How can a small protein grip a surface crowded with negative charge? The site considered here, on the tRNA threonylcarbamoyladenosine biosynthesis protein TsaE from Weeksellaceae, is rich in glutamate and aspartate, with tyrosines and aliphatic side chains among them. Carboxylates are costly to pull out of water, while their nonpolar neighbours benefit from being covered.

The target sequence, possibly one domain of the protein: MQFKIKQIEDWQEVVDSILPELKHNILLLKGNLGAGKTTFSQFLLKNLGSNDEVSSPTYSIVNEYTTSKGKVFHFDLYRLKNIEEVYDIGIEEYLDNSFLCIIEWPEVYEEELYGLNYHTMSIVNTGENREVSFE

The starting design, a helical minibinder of 73 residues: GYEERLEEIKKKIKKLIEEAKEAYIAGDKEKYYKLLREILAIKRSAGPFIKEIYVFFRKEHRKARKEAKKALQ

Computed backbone of the complex, before any changes:
């Protein structure tokens, strides 16, 4: 699925389109700093019925949200140096106990997901627009 | 043949996972990390078995981590 973001309200169309297609509890979220990953997450969590304030997990590594569908864990792995640190934060326990895990900067962990089913969203900033792919 | 080589790789990984579990319980993080890096090298070099070895590792490692956390309660 492909989308173009010209204004912040366009994220609602993205969420409306992808929610019925969420078949797996893992969403890898790729994009450079400022691409819109936190904004997307805000729209997604609101539409899942969360009343929690959504903030970037860059420094906390993981934030937890309670939604009408279950627990959502939002990770940012950017600051983790290697796979050992990813295991040390207990990521597998979060995967086991979630409706959805959103994983920003997943490259350090992505290889370990080989053989699992997951979704990937990529956000590319092309200037005033953002191009979004979801699979 | 194929099945014998796959089983040899699985046995090696399973032994390293048990050693990693023991290191984790003992609080020896350096040994735990070293063993995980050894396993990673084996997984990446598994050739035609790479998919099956990643699935095998994930299952066994997850089991071992649950056992280790239970032992530390």
């Amino acid at each position: 699925m492909q989308f173009k973001i010209k204004q912040i309200e366009d994220w609602q169309e993205v969420v409306d389109s992808i929610l019925p297609e969420l078949k797996h509890n893992i969403l890898l979220l790729k994009g450079n700093l400022g691409a819109g990953k936190t904004t997307f997450s805000q729209f997604l969590l609101k539409n899942l019925g969360s009343n929690d304030e959504v903030s970037s997990p860059t420094y906390s590594i993981v934030n937890e949200y309670t939604t009408s569908k279950g627990k959502v864990f939002h990770f940012d792995l950017y600051r983790l140096k290697n796979i050992e640190e990813v295991y040390d934060i207990g990521i597998e326990e979060y995967l086991d106990n979630s409706f959805l895990c959103i994983i920003e900067w997943p490259e350090v962990y992505e290889e370990e997901l080989y053989g699992l089913n997951y979704h990937t969203m990529s956000i590319v900033n092309t200037g005033e627009n953002r191009e979004v792919s979801f699979e | 043949g194929y099945e014998e080589r796959l089983e040899e790789i699985k046995k090696k990984i399973k032994k390293l996972i048990e050693e990693a579990k023991e290191a984790y319980i003992a609080g020896d993080k350096e040994k735990y990390y070293k063993l995980l890096r050894e396993i990673l090298a084996i997984k990446r070099s598994a050739g035609p078995f790479i998919k099956e070895i990643y699935v095998f590792f994930r299952k066994e490692h997850r089991k071992a981590r649950k056992e280790a956390k239970k032992a530390l309660q």

None of these binders has been made or assayed, so all structures and outcomes are computed predictions. Each variant carries a script-chosen replacement in the binder and is compared with the template, the best design so far.

What happens with F to I at position 57, in helix 3?

Result: The variant ranks lower and is set aside. F57 only grazes target Y87 and E112, and the isoleucine variant cannot be placed reliably. A flat ring may fit here better than a branched chain, but such faint contacts do not explain the loss.

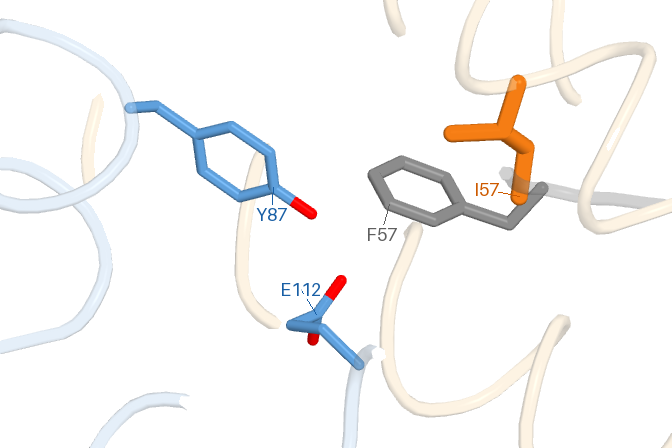
F to I at position 57, with the old side chain in gray, the new one in orange and target Y87 and E112 in blue. These views use one predicted model apiece and draw its polar contacts as dashes; the discussion ignores those that don't recur across predictions.

How does K to L at position 51, in helix 3, fare?

Result: It is predicted to bind far better and becomes the template. Both side chains rest against target Y114, but leucine plausibly covers the ring without bringing a charge along. Elsewhere, binder Y33 gains contact with target E85, and binder L40 with target I83.

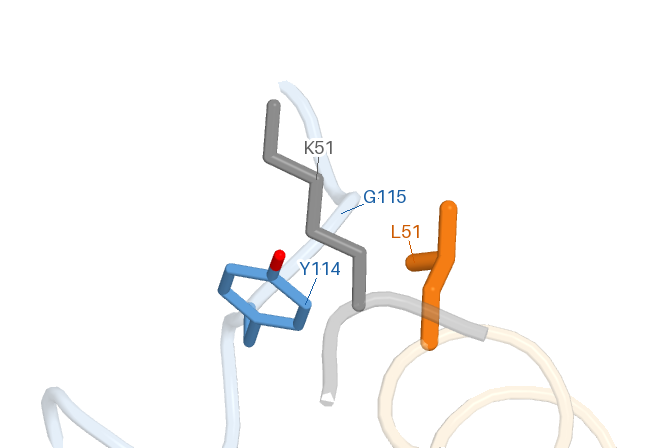
K to L at position 51, beside target Y114 and G115.

What follows from Y to N at position 33, in helix 2?

Result: This is a far poorer predicted binder, so Y33 stays. The tyrosine lies across target E84, E85 and D88 and hydrogen bonds to D88. Asparagine keeps only the E84 contact, apparently being too short to span this acidic patch.

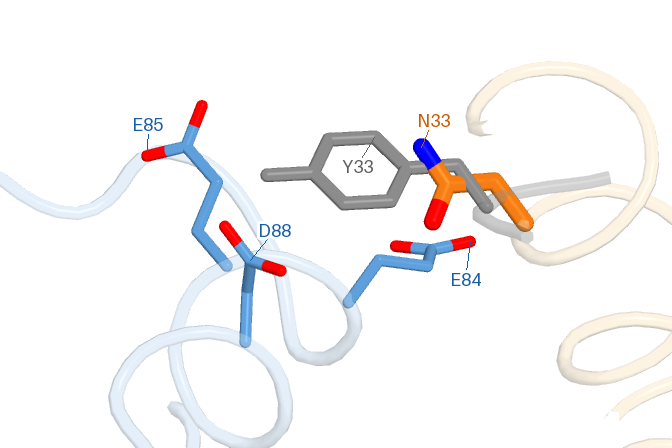
Y to N at position 33, with target E84, E85 and D88.

What is the effect of I to K at position 50, in helix 3?

Result: The variant ranks higher, and K50 joins L51 in the template. Isoleucine scarcely reaches target Y114, whereas lysine lies against it and forms a salt bridge with target E111. Lysine seems to suit both neighbours, offering methylene groups to the ring and a positive tip to the acid. Binder R62 also gains a salt bridge with target E92.

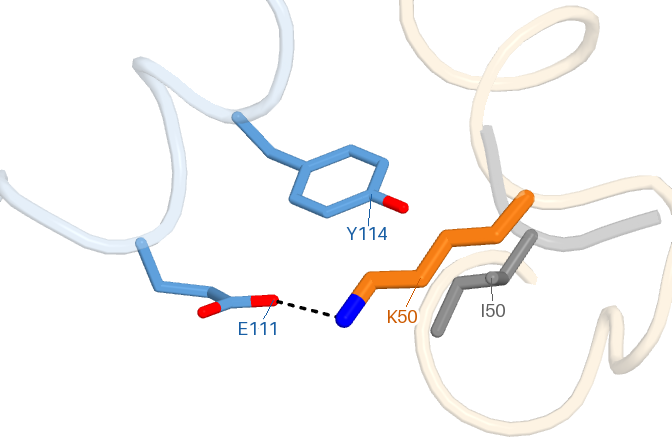
I to K at position 50, with target E111 and Y114.

How does Y to N at position 54, in helix 3, compare?

Result: It is far inferior by the score, and the template stands. Y54 sits against target E111, E112 and Y114 and hydrogen bonds to E111, while asparagine merely brushes E111 and Y114. Losing the broad ring is the likely cost, and a new salt bridge from binder R44 to target E111 does not make up for it.

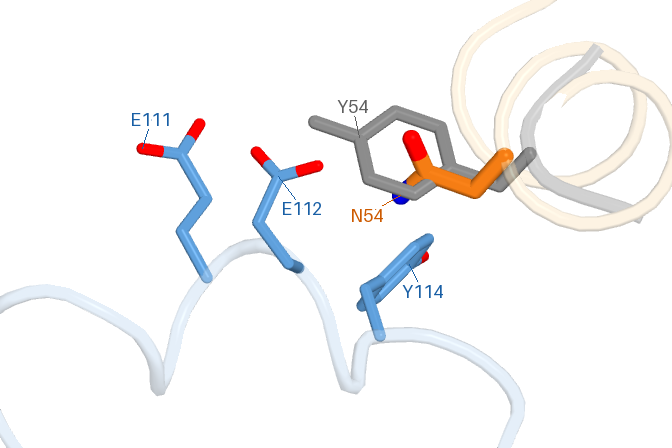
Y to N at position 54, with target E111, E112 and Y114.

What does H to F at position 61, in helix 3, do?

Result: The variant is predicted to bind worse, so H61 remains. Histidine contacts target Y87 and E92 and hydrogen bonds to E92. Phenylalanine keeps only Y87, which suggests that a ring without a polar group is a poor neighbour for the carboxylate, although other contacts shift too.

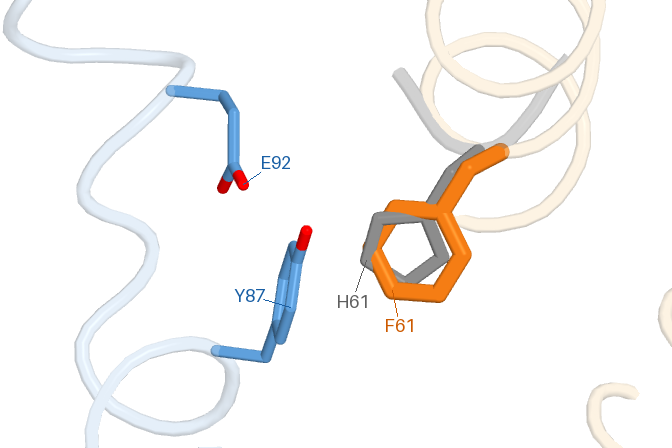
H to F at position 61, with target Y87 and E92.

What comes of R to N at position 58, in helix 3?

Result: The design ranks far lower and is dropped. Arginine hydrogen bonds to the target backbone at E112 and Y114 and leans on target L116, where a helix gives way to a loop. Asparagine hardly reaches these residues. It can donate hydrogen bonds too, but probably lacks the length to deliver them.

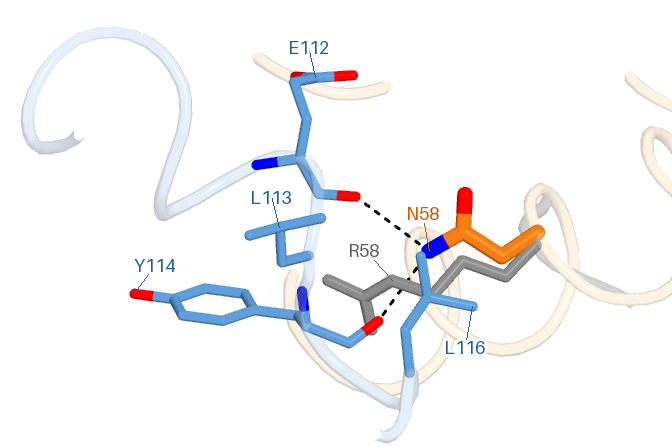
R to N at position 58, with the old binder laid onto the new pose, near target E112, L113, Y114 and L116.

Where does L to K at position 51 leave the design?

Result: It is a poorer predicted binder, and L51 is kept. Leucine presses against target Y114, but the restored lysine only skims it. This reversal supports a preference for a nonpolar side chain here, now with K50 next door in the binder.

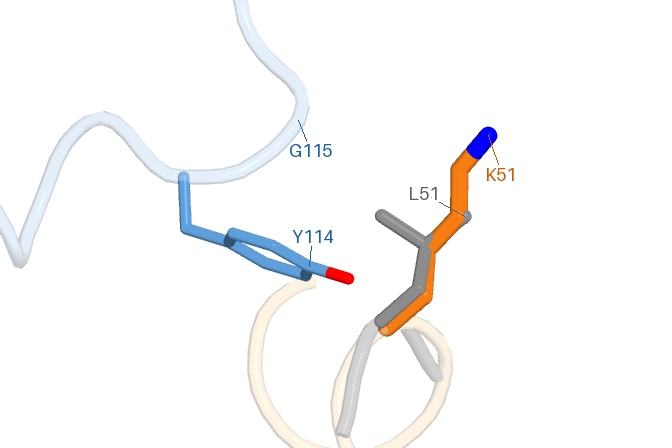
L to K at position 51, with target Y114 and G115.

What happens with H to Y at position 61?

Result: The variant ranks about the same, and the template keeps histidine. Tyrosine contacts both target Y87 and E92, though without the hydrogen bond. Taken with the phenylalanine variant, this suggests that a polar ring touching both residues matters more than that particular bond.

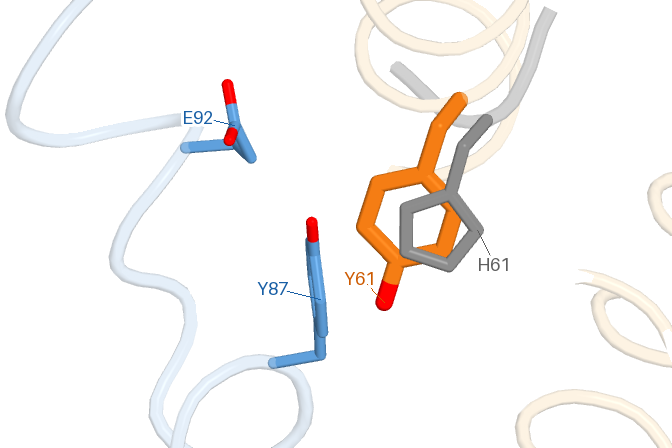
H to Y at position 61, with target Y87 and E92.

How does Y to R at position 24, in helix 1, fare?

Result: It is predicted to bind far worse and is not kept. Tyrosine makes only glancing contact with target D88, while arginine forms a salt bridge with it and a hydrogen bond to its backbone. However, binder Y32, Y33 and R62 lose packing against target D88, E85 and E92, respectively. The new charge pair may come at the expense of the surrounding fit.

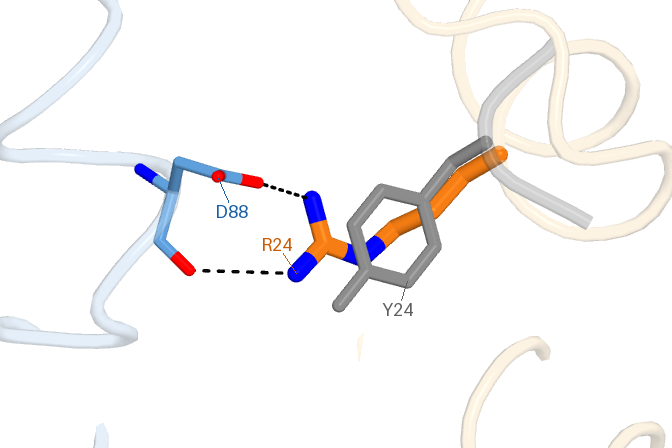
Y to R at position 24, beside target D88.

What is the effect of R to L at position 62, in helix 3?

Result: The variant is superior by the score, and L62 is carried forward. Arginine lies against target E92 and D96 and forms salt bridges with them; leucine gives up those bridges but touches E92, E93 and D96. Binder K66 gains a salt bridge with D96, and binder R65 settles against E93. Leucine may supply packing while its neighbours balance the charge.

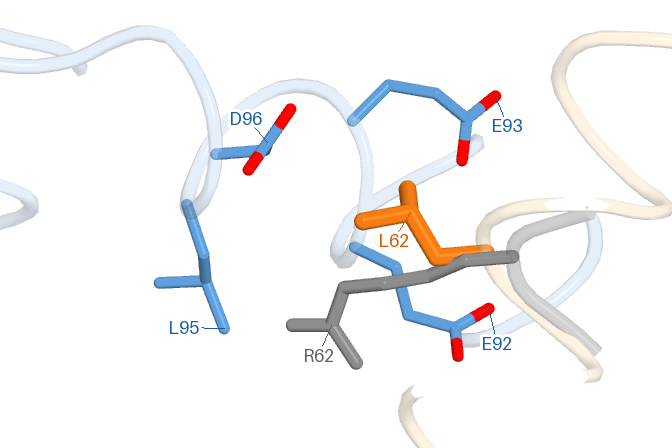
R to L at position 62, with target E92, E93, L95 and D96.

What follows from L to M at position 36, in helix 2?

Result: The design ranks far lower, so L36 stays. Leucine rests on target E84, whereas methionine meets target Y87 instead. The longer, more flexible chain may give up a snug fit at E84, though the contacts do not fully explain so large a drop.

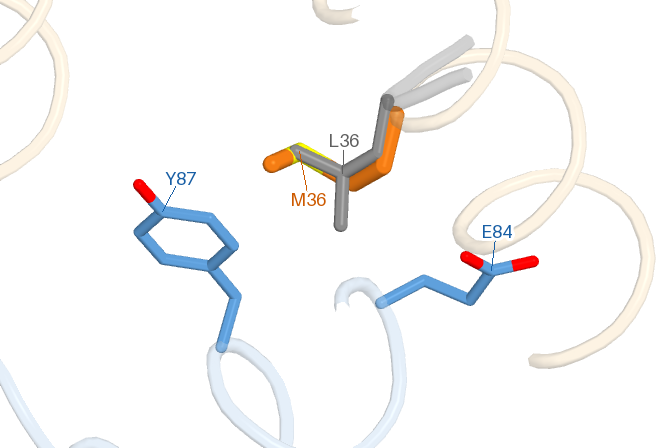
L to M at position 36, with target E84 and Y87.

How does Y to K at position 33 compare?

Result: It is a far poorer predicted binder and is discarded. Tyrosine covers target E84, E85 and D88 and hydrogen bonds to D88, but the lysine variant has no dependable modelled placement from which to read contacts. A complementary charge appears to be no substitute for the ring and its hydroxyl.

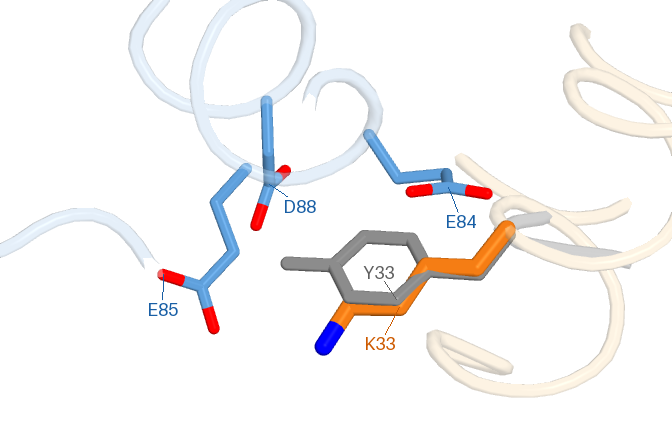
Y to K at position 33, with the variant laid onto the earlier design's pose, near target E84, E85 and D88.

What does R to L at position 58 do?

Result: The variant is far inferior by the score, and R58 remains. Its position on the target is uncertain, but a leucine side chain cannot make arginine's hydrogen bonds to the backbone of target E112 and Y114. Together with the asparagine variant, this points to a need for both reach and hydrogen bond donors.

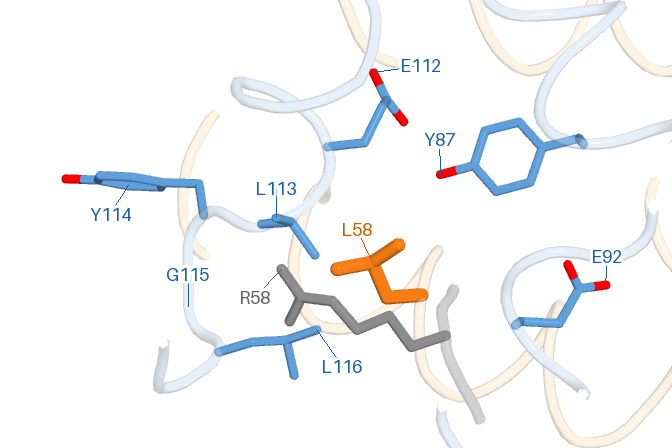
R to L at position 58, among target residues including E112, Y114 and L116.

What comes of F to Y at position 57?

Result: It is predicted to bind far worse, so F57 stays. In this template phenylalanine sits against target Y87; tyrosine loses that contact and only brushes target E112. Binder R65 also loses its hydrogen bond to the backbone of target D88. The added hydroxyl may be hard to accommodate, and with isoleucine also ranking lower, a plain aromatic ring seems preferred.

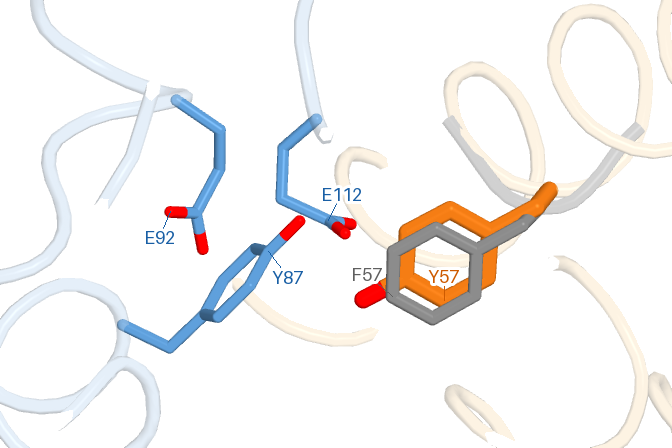
F to Y at position 57, with target Y87, E92 and E112.

Where does R to L at position 44, in helix 2, leave the design?

Result: It ranks far lower, and the template is unchanged. Arginine forms a salt bridge with target E112, while leucine finds no lasting partner, and binder L40 loses contact with target I83. A long, positive side chain probably secures this part of the helix.

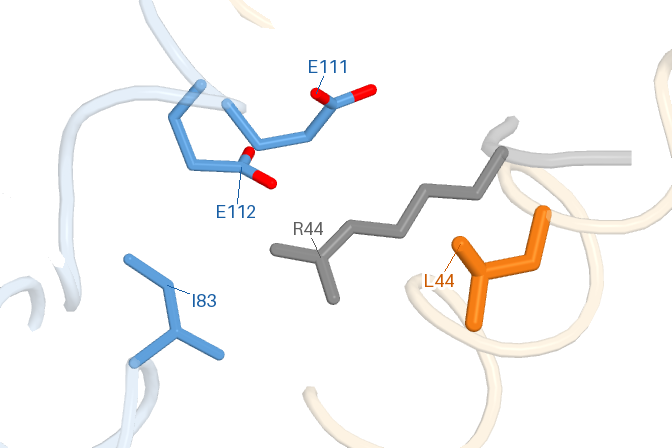
R to L at position 44, with target I83, E111 and E112.

What happens with Y to R at position 24, now that the template carries L62?

Result: The variant is inferior by the score, by a smaller margin than before, and Y24 is kept. Arginine again turns a faint contact with target D88 into a salt bridge, but binder H61 loses its packing against target E92. In both settings, disturbance elsewhere may outweigh the added bridge.

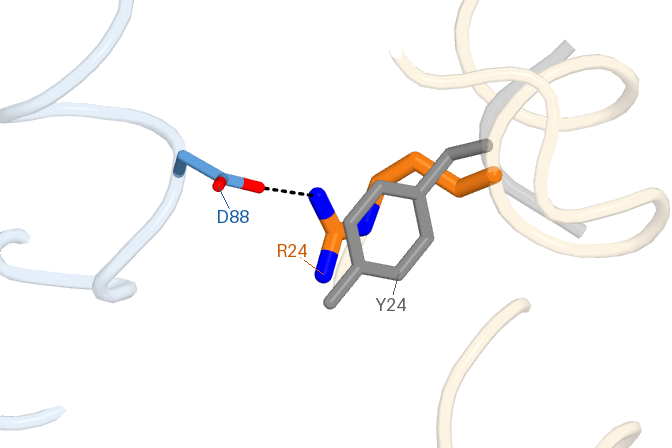
Y to R at position 24, with target D88.

How does L to Y at position 36 fare?

Result: This is a far poorer predicted binder, so leucine remains. Like methionine, tyrosine trades target E84 for Y87. Binder Y33 also loses contact with target E85, and binder Y54 its hydrogen bond to target E111. Both replacements suggest that this space suits a compact side chain better than a longer one.

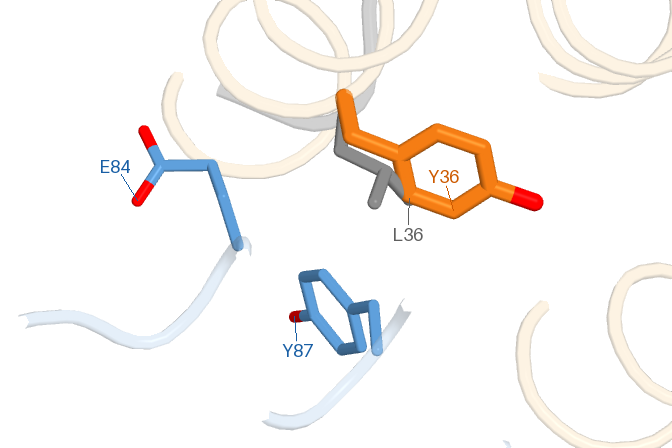
L to Y at position 36, with target E84 and Y87.

What is the effect of Y to F at position 54?

Result: The variant is about level by the score, and the template keeps Y54. Phenylalanine loses the packing and hydrogen bond with target E111 but still covers E112 and Y114, while binder R44 gains a salt bridge with E111. Set beside the asparagine variant, this implies that the ring matters much more than its hydroxyl.

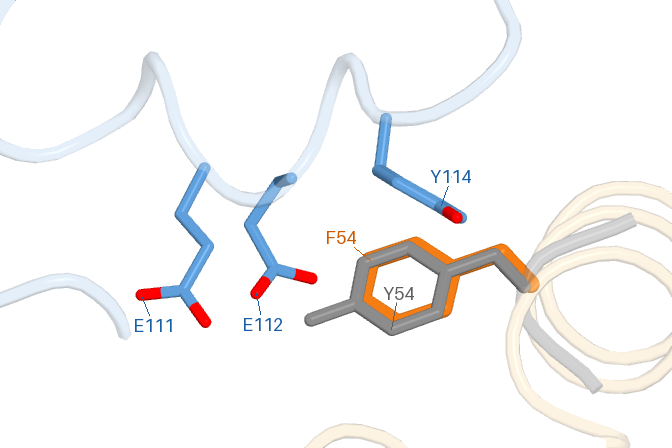
Y to F at position 54, with target E111, E112 and Y114.

The best design overall combines K to L at position 51, I to K at position 50 and R to L at position 62. It is predicted to bind far better than the starting design, and its interface is modelled with confidence.

Its sequence: GYEERLEEIKKKIKKLIEEAKEAYIAGDKEKYYKLLREILAIKRSAGPFKLEIYVFFRKEHLKARKEAKKALQ

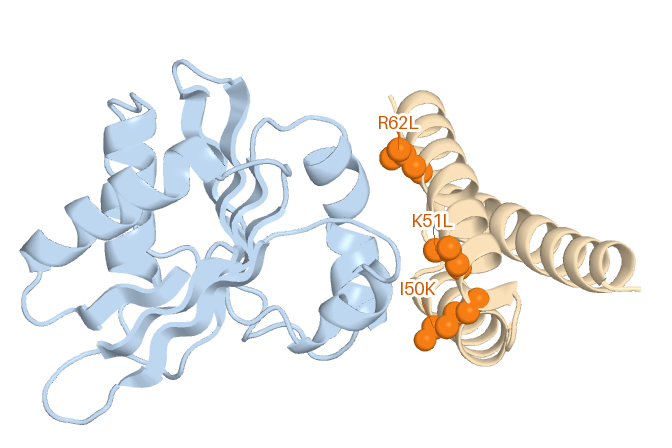
The final complex, with the target in pale blue, the binder in pale orange and the side chains that differ from the start as orange spheres.

The predictions favor a binder that meets this acidic site with well-fitted rings and leucines as well as positive charges. On helix 2, they favor tyrosine at 33 across target E84, E85 and D88, leucine at 36 against target E84, and arginine at 44 paired with target E112. Binder K29, R37 and K43 add salt bridges, though no variant probes them.

On helix 3, target Y114 is best surrounded by lysine at 50, which also reaches target E111, leucine at 51, and tyrosine or phenylalanine at 54. Arginine at 58 holds the nearby target backbone. Target Y87 is best met by phenylalanine at 57 and by histidine or tyrosine at 61, while leucine at 62 lies along target E92, E93 and D96, with binder R65 and K66 supplying charge.

The predictions argue against giving up the rings at 33 and 54 or the arginines at 44 and 58, lengthening the side chain at 36, and using isoleucine or tyrosine at 57 or phenylalanine at 61. They also discourage adding positive charge simply because the target is negative: it is favored at 44 and 50, but at 24, 33, 51 and 62 an uncharged side chain ranks higher.